# Editing a minibinder against a helix-turn-helix protein

The target is a helix-turn-helix DNA binding domain protein from unclassified Caudoviricetes, possibly just one domain of it: MANLNGENYVRMTPKLTHEQLEAIKSLREWKYTNLFYHMKHHGDWSQELKSLNSLSQDDILYVLVTGEYELEVDDYEAYLMGRVAHYKHVWNSFNDGGAKECMVAMDRALKRYRKFKTEEES

The starting design is a 73-residue minibinder: SEKPKKFAIEMIKEVLEEMKKAKKEGKADKKPVEKSIDRAKTLEKDVKGKPLSPDEIVKVINLVMSLYEDLFN

The site on the target is mostly helical. Its Tyr32, Phe36, Leu61, Tyr62 and Val65 offer aromatic and hydrophobic surface, accompanied by charged residues such as Arg11, Arg28, Lys31, Lys40 and Asp58. The binder meets this surface with its first and third helices.

Every structure here, and every gain, loss or tie, is a computational estimate rather than a measurement. Each trial edits the best design so far, called the working design, and is compared with it.

## Where the two helices meet the target

Would a binder with Glu10→Val, Asn62→Trp and Glu69→Asp bind more weakly than the starting design, or more strongly? More weakly, the prediction says.

On the binder's third helix, Asn62 hydrogen-bonds to target Gln57 and Asp58. Tryptophan keeps only the bond to Asp58, while spreading over target Met39, Gln57 and Leu61. Binder Val10 rests on target Tyr32, which the glutamate only grazed, and binder Asp69 adds a salt bridge to target Lys40. The added contacts do not explain the decline, and the edits are dropped.

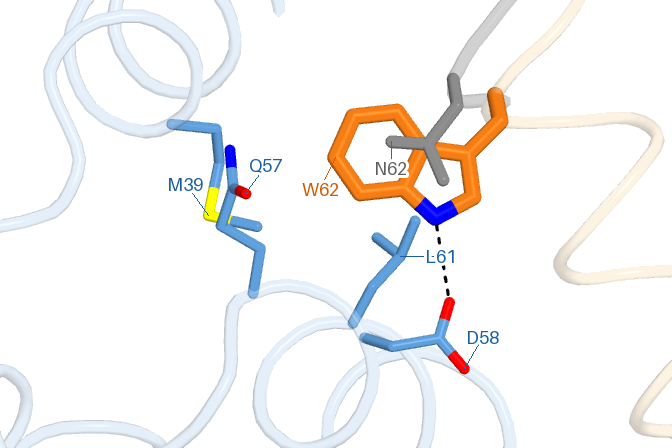
Binder Asn62→Trp beside target Met39, Gln57, Asp58 and Leu61, with the old side chain gray, the new one orange and the target's residues blue. Only one of the repeated predictions is pictured each time, with dashes for its possible hydrogen bonds; the text counts only contacts that most of the models share.

Is the combination of Met11→Glu, Glu18→Lys and Asp55→Arg harmful or helpful? Very harmful, according to the model, which can no longer place the binder reliably.

Before the edits, binder Met11 lies against target Tyr32 and Phe36, binder Glu18 touches target Thr33, and binder Asp55 forms a salt bridge with target Arg11. Burying a carboxylate against aromatic rings is plausibly costly, as is making one arginine face another, but the trial cannot separate these effects. The starting design stays.

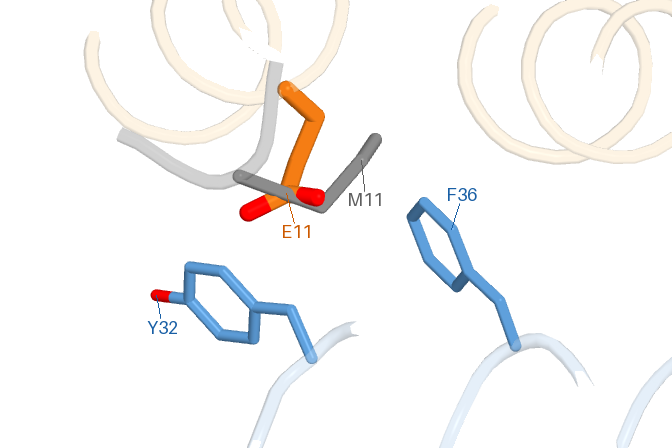
Binder Met11→Glu with target Tyr32 and Phe36.

How about Glu10→Val, Pro54→Gly and Asn62→Ser: good idea or bad idea for binding? Bad idea; predicted binding drops sharply.

No dependable bound structure emerges, so only the old contacts offer clues. Binder Pro54 sits against target Tyr62 and Thr66, and glycine would remove that ring while loosening the backbone. Serine at binder position 62 may be too short to reach target Gln57 and Asp58. Any of the edits could contribute, and none is kept.

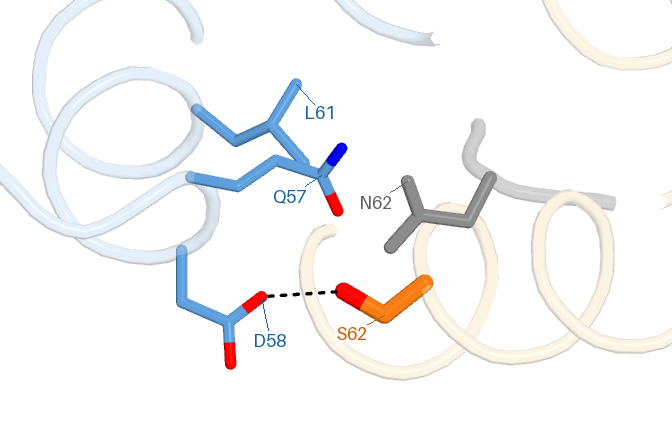
Binder Asn62→Ser with target Gln57, Asp58 and Leu61.

## Around the target's Tyr32 and Phe36

What does Phe7→Tyr do to how well the binder recognises the target? Modelled recognition improves.

Phe7, on the binder's first helix, nestles against target Tyr32, Leu64 and Val65. Tyrosine keeps the ring against Tyr32 and Val65, though the Leu64 contact is absent in this structure. Its added hydroxyl shows no hydrogen bond to the target, so the contacts leave the gain unexplained. Tyr7 joins the working design.

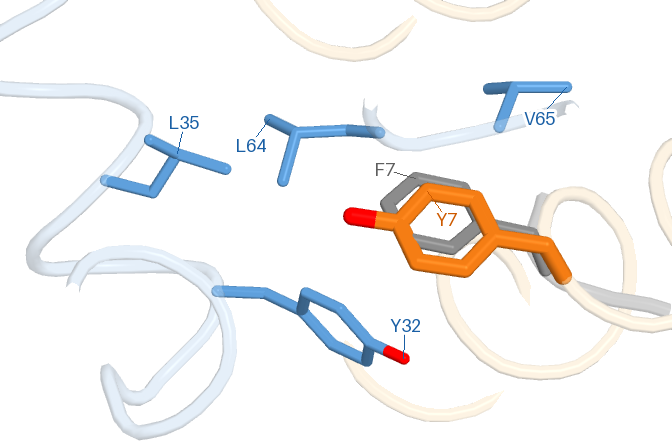
Binder Phe7→Tyr among target Tyr32, Leu35, Leu64 and Val65.

Are Val15→Ser and Glu69→Gln together predicted to strengthen or weaken binding? They are predicted to strengthen it.

Binder Val15 leans on target Phe36, whereas the smaller serine only brushes that ring and target Thr33. Binder Gln69 stays against target Lys40 and adds a hydrogen bond to the backbone of target Phe36. An amide can donate such a bond, which a charged carboxylate cannot.

Elsewhere, binder Glu14 gains a hydrogen bond to the backbone of target Thr33, binder Glu18 reaches target Lys31, and binder Ile61 meets target Phe36. Binder Asn62 loses its bond to target Gln57. The benefit may come from either edit or from this wider settling, and both edits are carried forward.

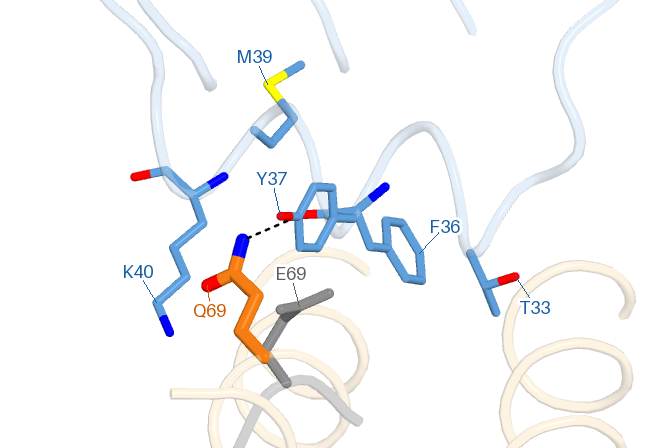
Binder Glu69→Gln with target Thr33, Phe36, Tyr37, Met39 and Lys40.

Is pairing Val64→Trp with Tyr68→Glu expected to enhance or reduce affinity? It is expected to reduce it greatly.

On the binder's third helix, Val64 touches target Phe36, and binder Tyr68 covers target Thr33 and Phe36. The edited binder has no convincing docked arrangement. Tryptophan may crowd the space, while glutamate puts a charge where an aromatic ring used to lie. Both edits are discarded.

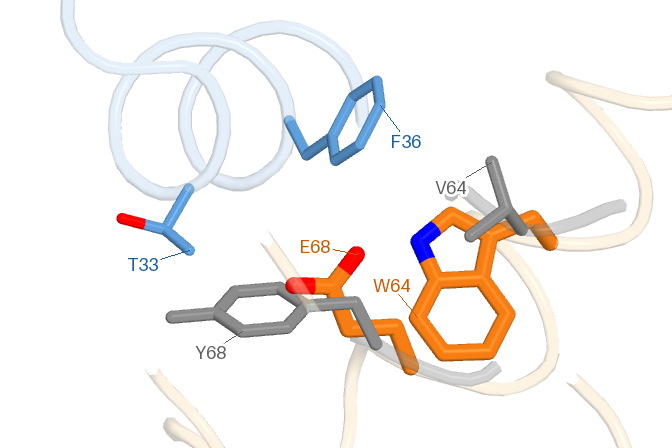
Binder Tyr68→Glu and Val64→Trp beside target Thr33 and Phe36.

## The patches at the target's Lys31 and Tyr62

Would the variant with Glu18→Lys and Val58→Phe bind more weakly than the working design, or more strongly? Far more weakly, by the computed estimate.

Binder Glu18 has a salt bridge with target Lys31. Lysine loses it and touches only target Thr33. Binder Phe58 meets the same target residues as the valine (Asp58, Leu61 and Tyr62), but nearby, binder Pro54 leaves target Tyr62 and binder Asp55 loses its salt bridge to target Arg11. Charge reversal and a ring that displaces its neighbours are both plausible causes, despite some new contacts elsewhere. Neither edit stays.

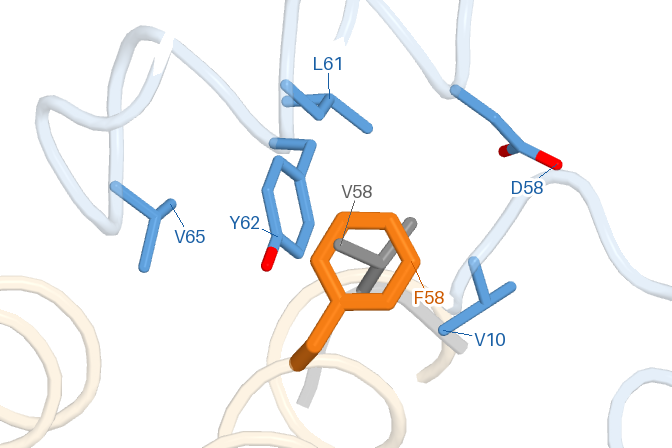
Binder Val58→Phe with target Asp58, Leu61, Tyr62 and Val65.

Is Glu14→Gln harmful or helpful? Harmful, the calculation suggests.

Both side chains at this first-helix position hydrogen-bond to the backbone of target Tyr32 and Thr33, but glutamine loses the contact with target Lys31. Binder Pro54 and Val58 also slip away from target Tyr62 and Asp58, respectively. Because the edit changes charge with little change in size, it suggests that a negative charge near the target's lysine is useful. Glu14 remains.

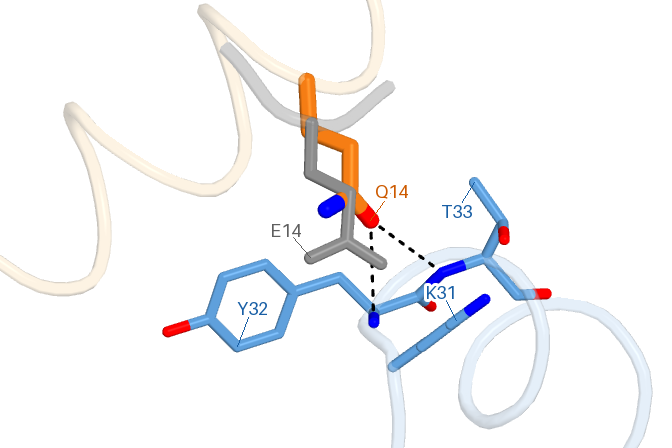
Binder Glu14→Gln beside target Lys31, Tyr32 and Thr33.

And Pro54→Lys: good idea or bad idea? Neither, really. Predicted binding holds about steady.

Near the start of the binder's third helix, proline touches target Tyr62. Lysine instead reaches target Thr66 and forms a salt bridge with target Glu68. Among other shifts, binder Asp55 loses its bridge to target Arg11, so one charge pair may simply replace another. The working design keeps proline.

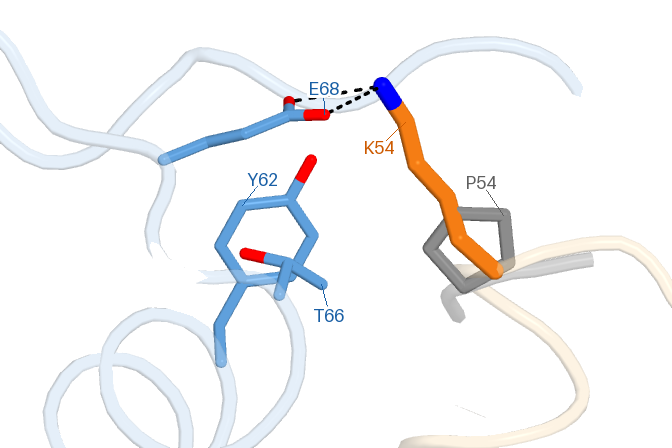
Binder Pro54→Lys with target Tyr62, Thr66 and Glu68.

## The hydrophobic centre and its flanks

How do Met11→Trp, Ser15→Asn and Pro51→Tyr affect recognition of the target? Predicted recognition suffers badly, and no trustworthy complex emerges.

Binder Met11 already lies against target Tyr32 and Phe36, where a bulky, rigid tryptophan may not fit. Enlarging binder Ser15, a helical turn away, could add to the crowding. Binder Pro51 has no lasting target contact, although replacing it might alter its loop. All three edits are set aside.

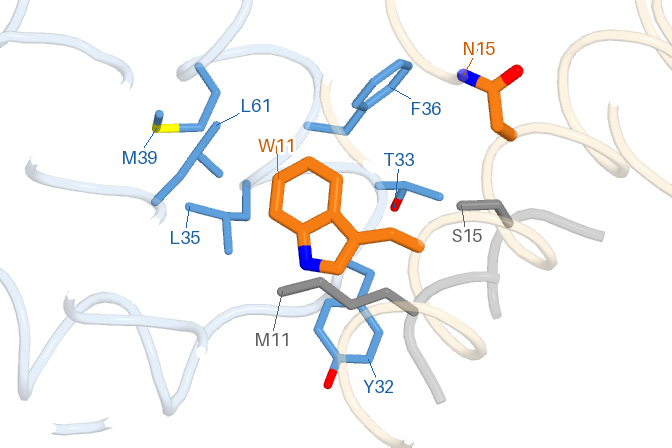
Binder Met11→Trp and Ser15→Asn with target residues including Tyr32, Thr33 and Phe36.

Is the variant with Pro4→Ala, Glu56→Arg and Gln69→Met predicted to strengthen or weaken binding? It is predicted to weaken it.

Binder Met69 lies along target Phe36, Tyr37 and Lys40 but gives up glutamine's hydrogen bond to the target backbone. Binder Ala4 keeps target Val65 and loses Thr66, while binder position 56 has no stable target partner either way. Other contacts fade too, including binder Ile61 against target Phe36. Extra hydrophobic contact may be a poor trade for the hydrogen bond, though that swap is not isolated. The edits are dropped.

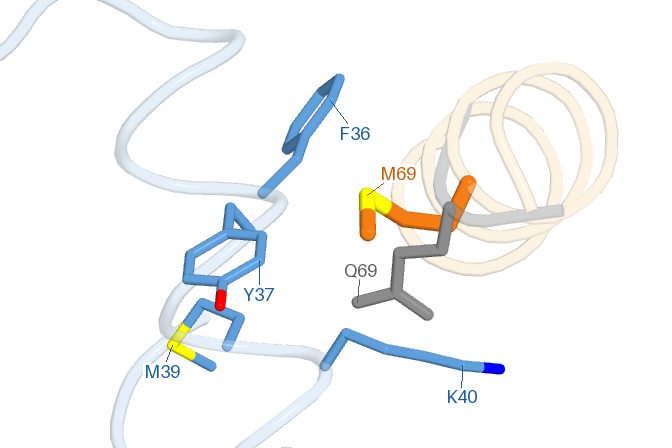
Binder Gln69→Met with target Phe36, Tyr37, Met39 and Lys40.

Are Lys3→Tyr, Met11→Ala and Ile61→Val expected to enhance or reduce affinity? They are expected to enhance it.

Binder Lys3 has no persistent target contact, and in the starting design it sits near the like-charged target Arg28. Tyrosine hydrogen-bonds to that arginine and rests against it and target Val65 and Thr66.

The other edits shrink central side chains. Binder Ala11 still touches target Tyr32 and Phe36, and binder Val61 keeps target Phe36 and Val65 while releasing target Leu61. Binder Glu10, Val58 and Asn62 gain contact with target Tyr32, Val65 and Leu61, respectively, as some peripheral contacts disappear. Smaller residues may let the helices seat better, but credit belongs to the whole set, which enters the working design.

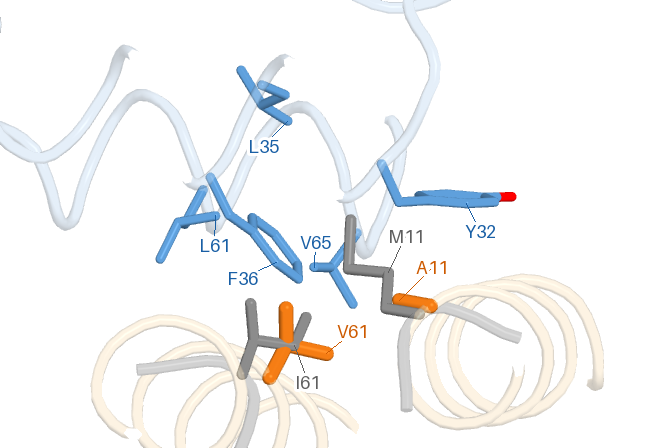
Binder Ile61→Val and Met11→Ala with target Tyr32, Leu35, Phe36, Leu61 and Val65.

## Toward the binder's termini

Would Tyr3→Ser with Tyr7→Ile make binding weaker or stronger? Probably neither; the predictions are roughly equal.

Binder Ser3 gives up the tyrosine's hold on target Arg28, Val65 and Thr66. Binder Ile7 keeps target Tyr32 and Val65 but not Leu64, and binder Glu10 and Glu14 each shed a hydrogen bond. The contacts do not explain why this costs so little, but neither ring appears essential here. Both tyrosines stay in the working design.

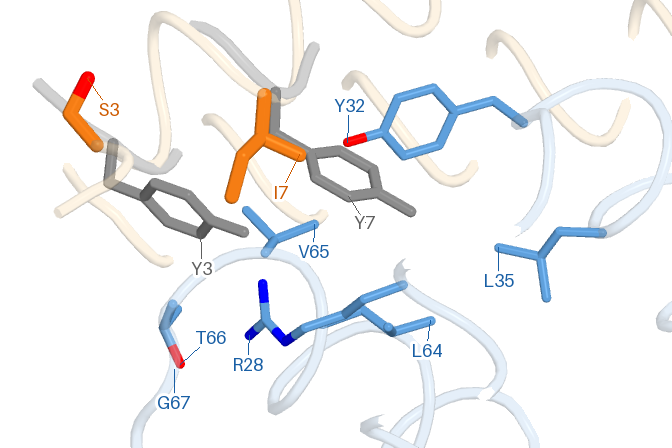
Binder Tyr7→Ile and Tyr3→Ser with target residues including Arg28, Tyr32, Leu64, Val65 and Thr66.

Are Glu2→Lys, Ala22→Met and Phe72→Met harmful or helpful? Neither, as far as the model can tell.

Binder positions 2 and 22 make no regular contact with the target before or after. In the binder's tail, Met72 rests on target Tyr37 as phenylalanine does, so one hydrophobic group seems to substitute for another. Binder Tyr68 loses contact with target Phe36 without an evident net cost. The edits are not adopted.

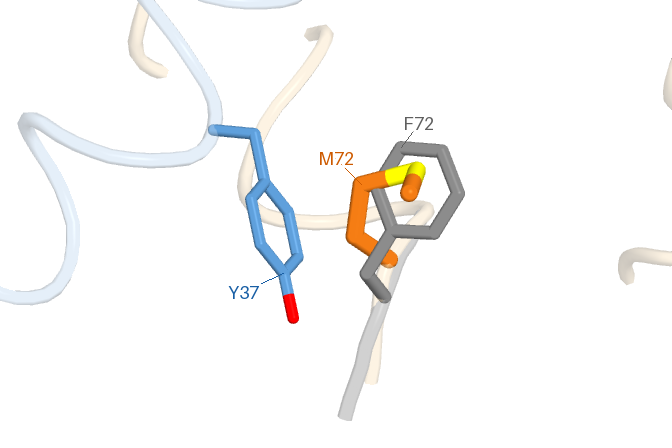
Binder Phe72→Met beside target Tyr37.

What about Phe72→Val alone: good idea or bad idea? Neither, with computed binding about level.

The short valine only skims target Tyr37, where the binder's phenylalanine lies against the ring. That packing therefore seems to contribute little. With nothing gained, the working design retains Phe72.

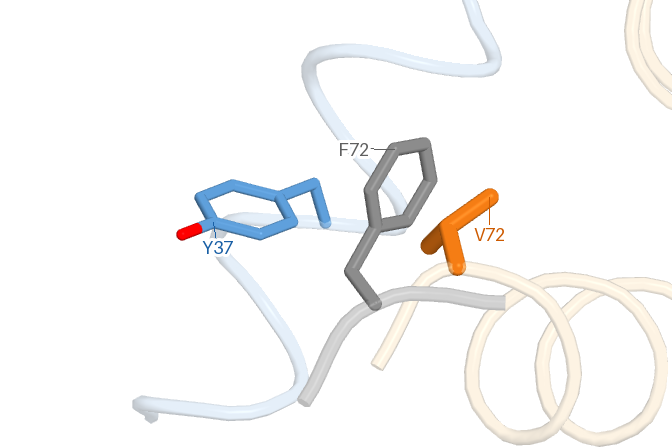
Binder Phe72→Val beside target Tyr37.

What effect do Tyr7→Phe and Glu10→Arg have on recognition? In the prediction, it looks essentially the same.

Binder Phe7 matches the tyrosine's contacts with target Tyr32, Leu64 and Val65. Binder Arg10 stays against target Tyr32 but loses glutamate's hydrogen bond to it, and binder Glu14 eases off target Thr33. The hydroxyl that helped earlier may matter less in this setting, or the edits may offset each other. Neither is kept.

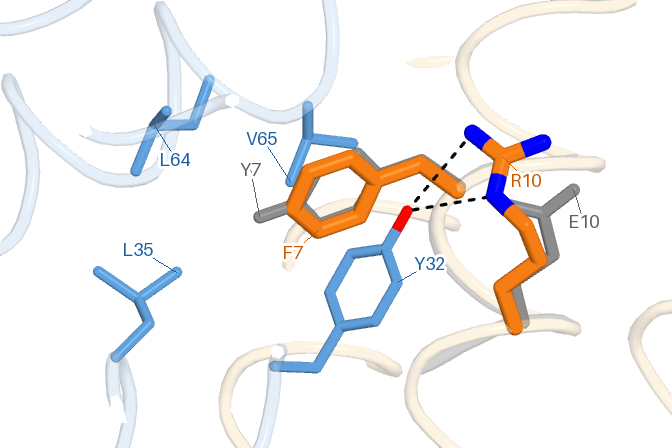
Binder Tyr7→Phe and Glu10→Arg with target Tyr32, Leu35, Leu64 and Val65.

## The whole interface

The best design overall carries Lys3→Tyr, Phe7→Tyr, Met11→Ala, Val15→Ser, Ile61→Val and Glu69→Gln. It is predicted to be far better than the start, with a confidently modelled interface.

Its sequence is: SEYPKKYAIEAIKESLEEMKKAKKEGKADKKPVEKSIDRAKTLEKDVKGKPLSPDEIVKVVNLVMSLYQDLFN

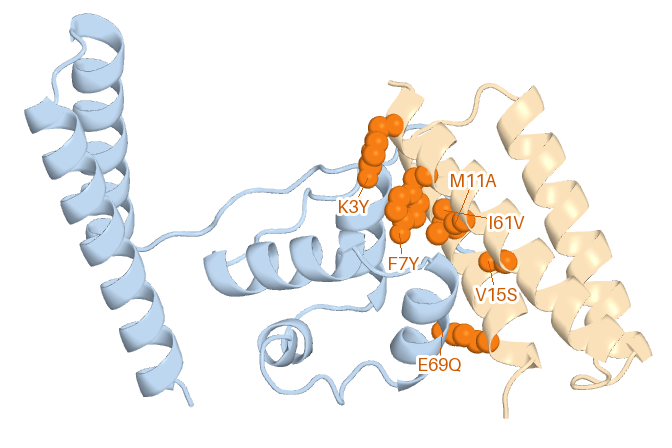
The final complex, with the target pale blue, the binder pale orange and side chains that differ from the start as orange spheres.

The predictions favor a binder that covers the target's Tyr32, Phe36, Leu61 and Val65 with closely fitting hydrophobic groups. On the binder, that means compact residues at 11, 58 and 61, with an aromatic ring or isoleucine at 7, supported by Met65 and Tyr68.

Around that centre, they favor binder Glu14, which grips the target backbone beside target Lys31, and binder Gln69, which bonds to the backbone of target Phe36 and helps in company with binder Ser15. Binder Tyr3 suits target Arg28 but appears replaceable, and binder position 72 accepts several hydrophobic residues.

The predictions disfavor neutralising binder Glu14. The steepest predicted losses come from combinations that put charge at binder 11 or 68, add bulk at 11, 58 or 64, reverse the charge at 18 or 55, or trim 54 and 62 together. Those combinations are best avoided, even though no single edit within them can take the blame.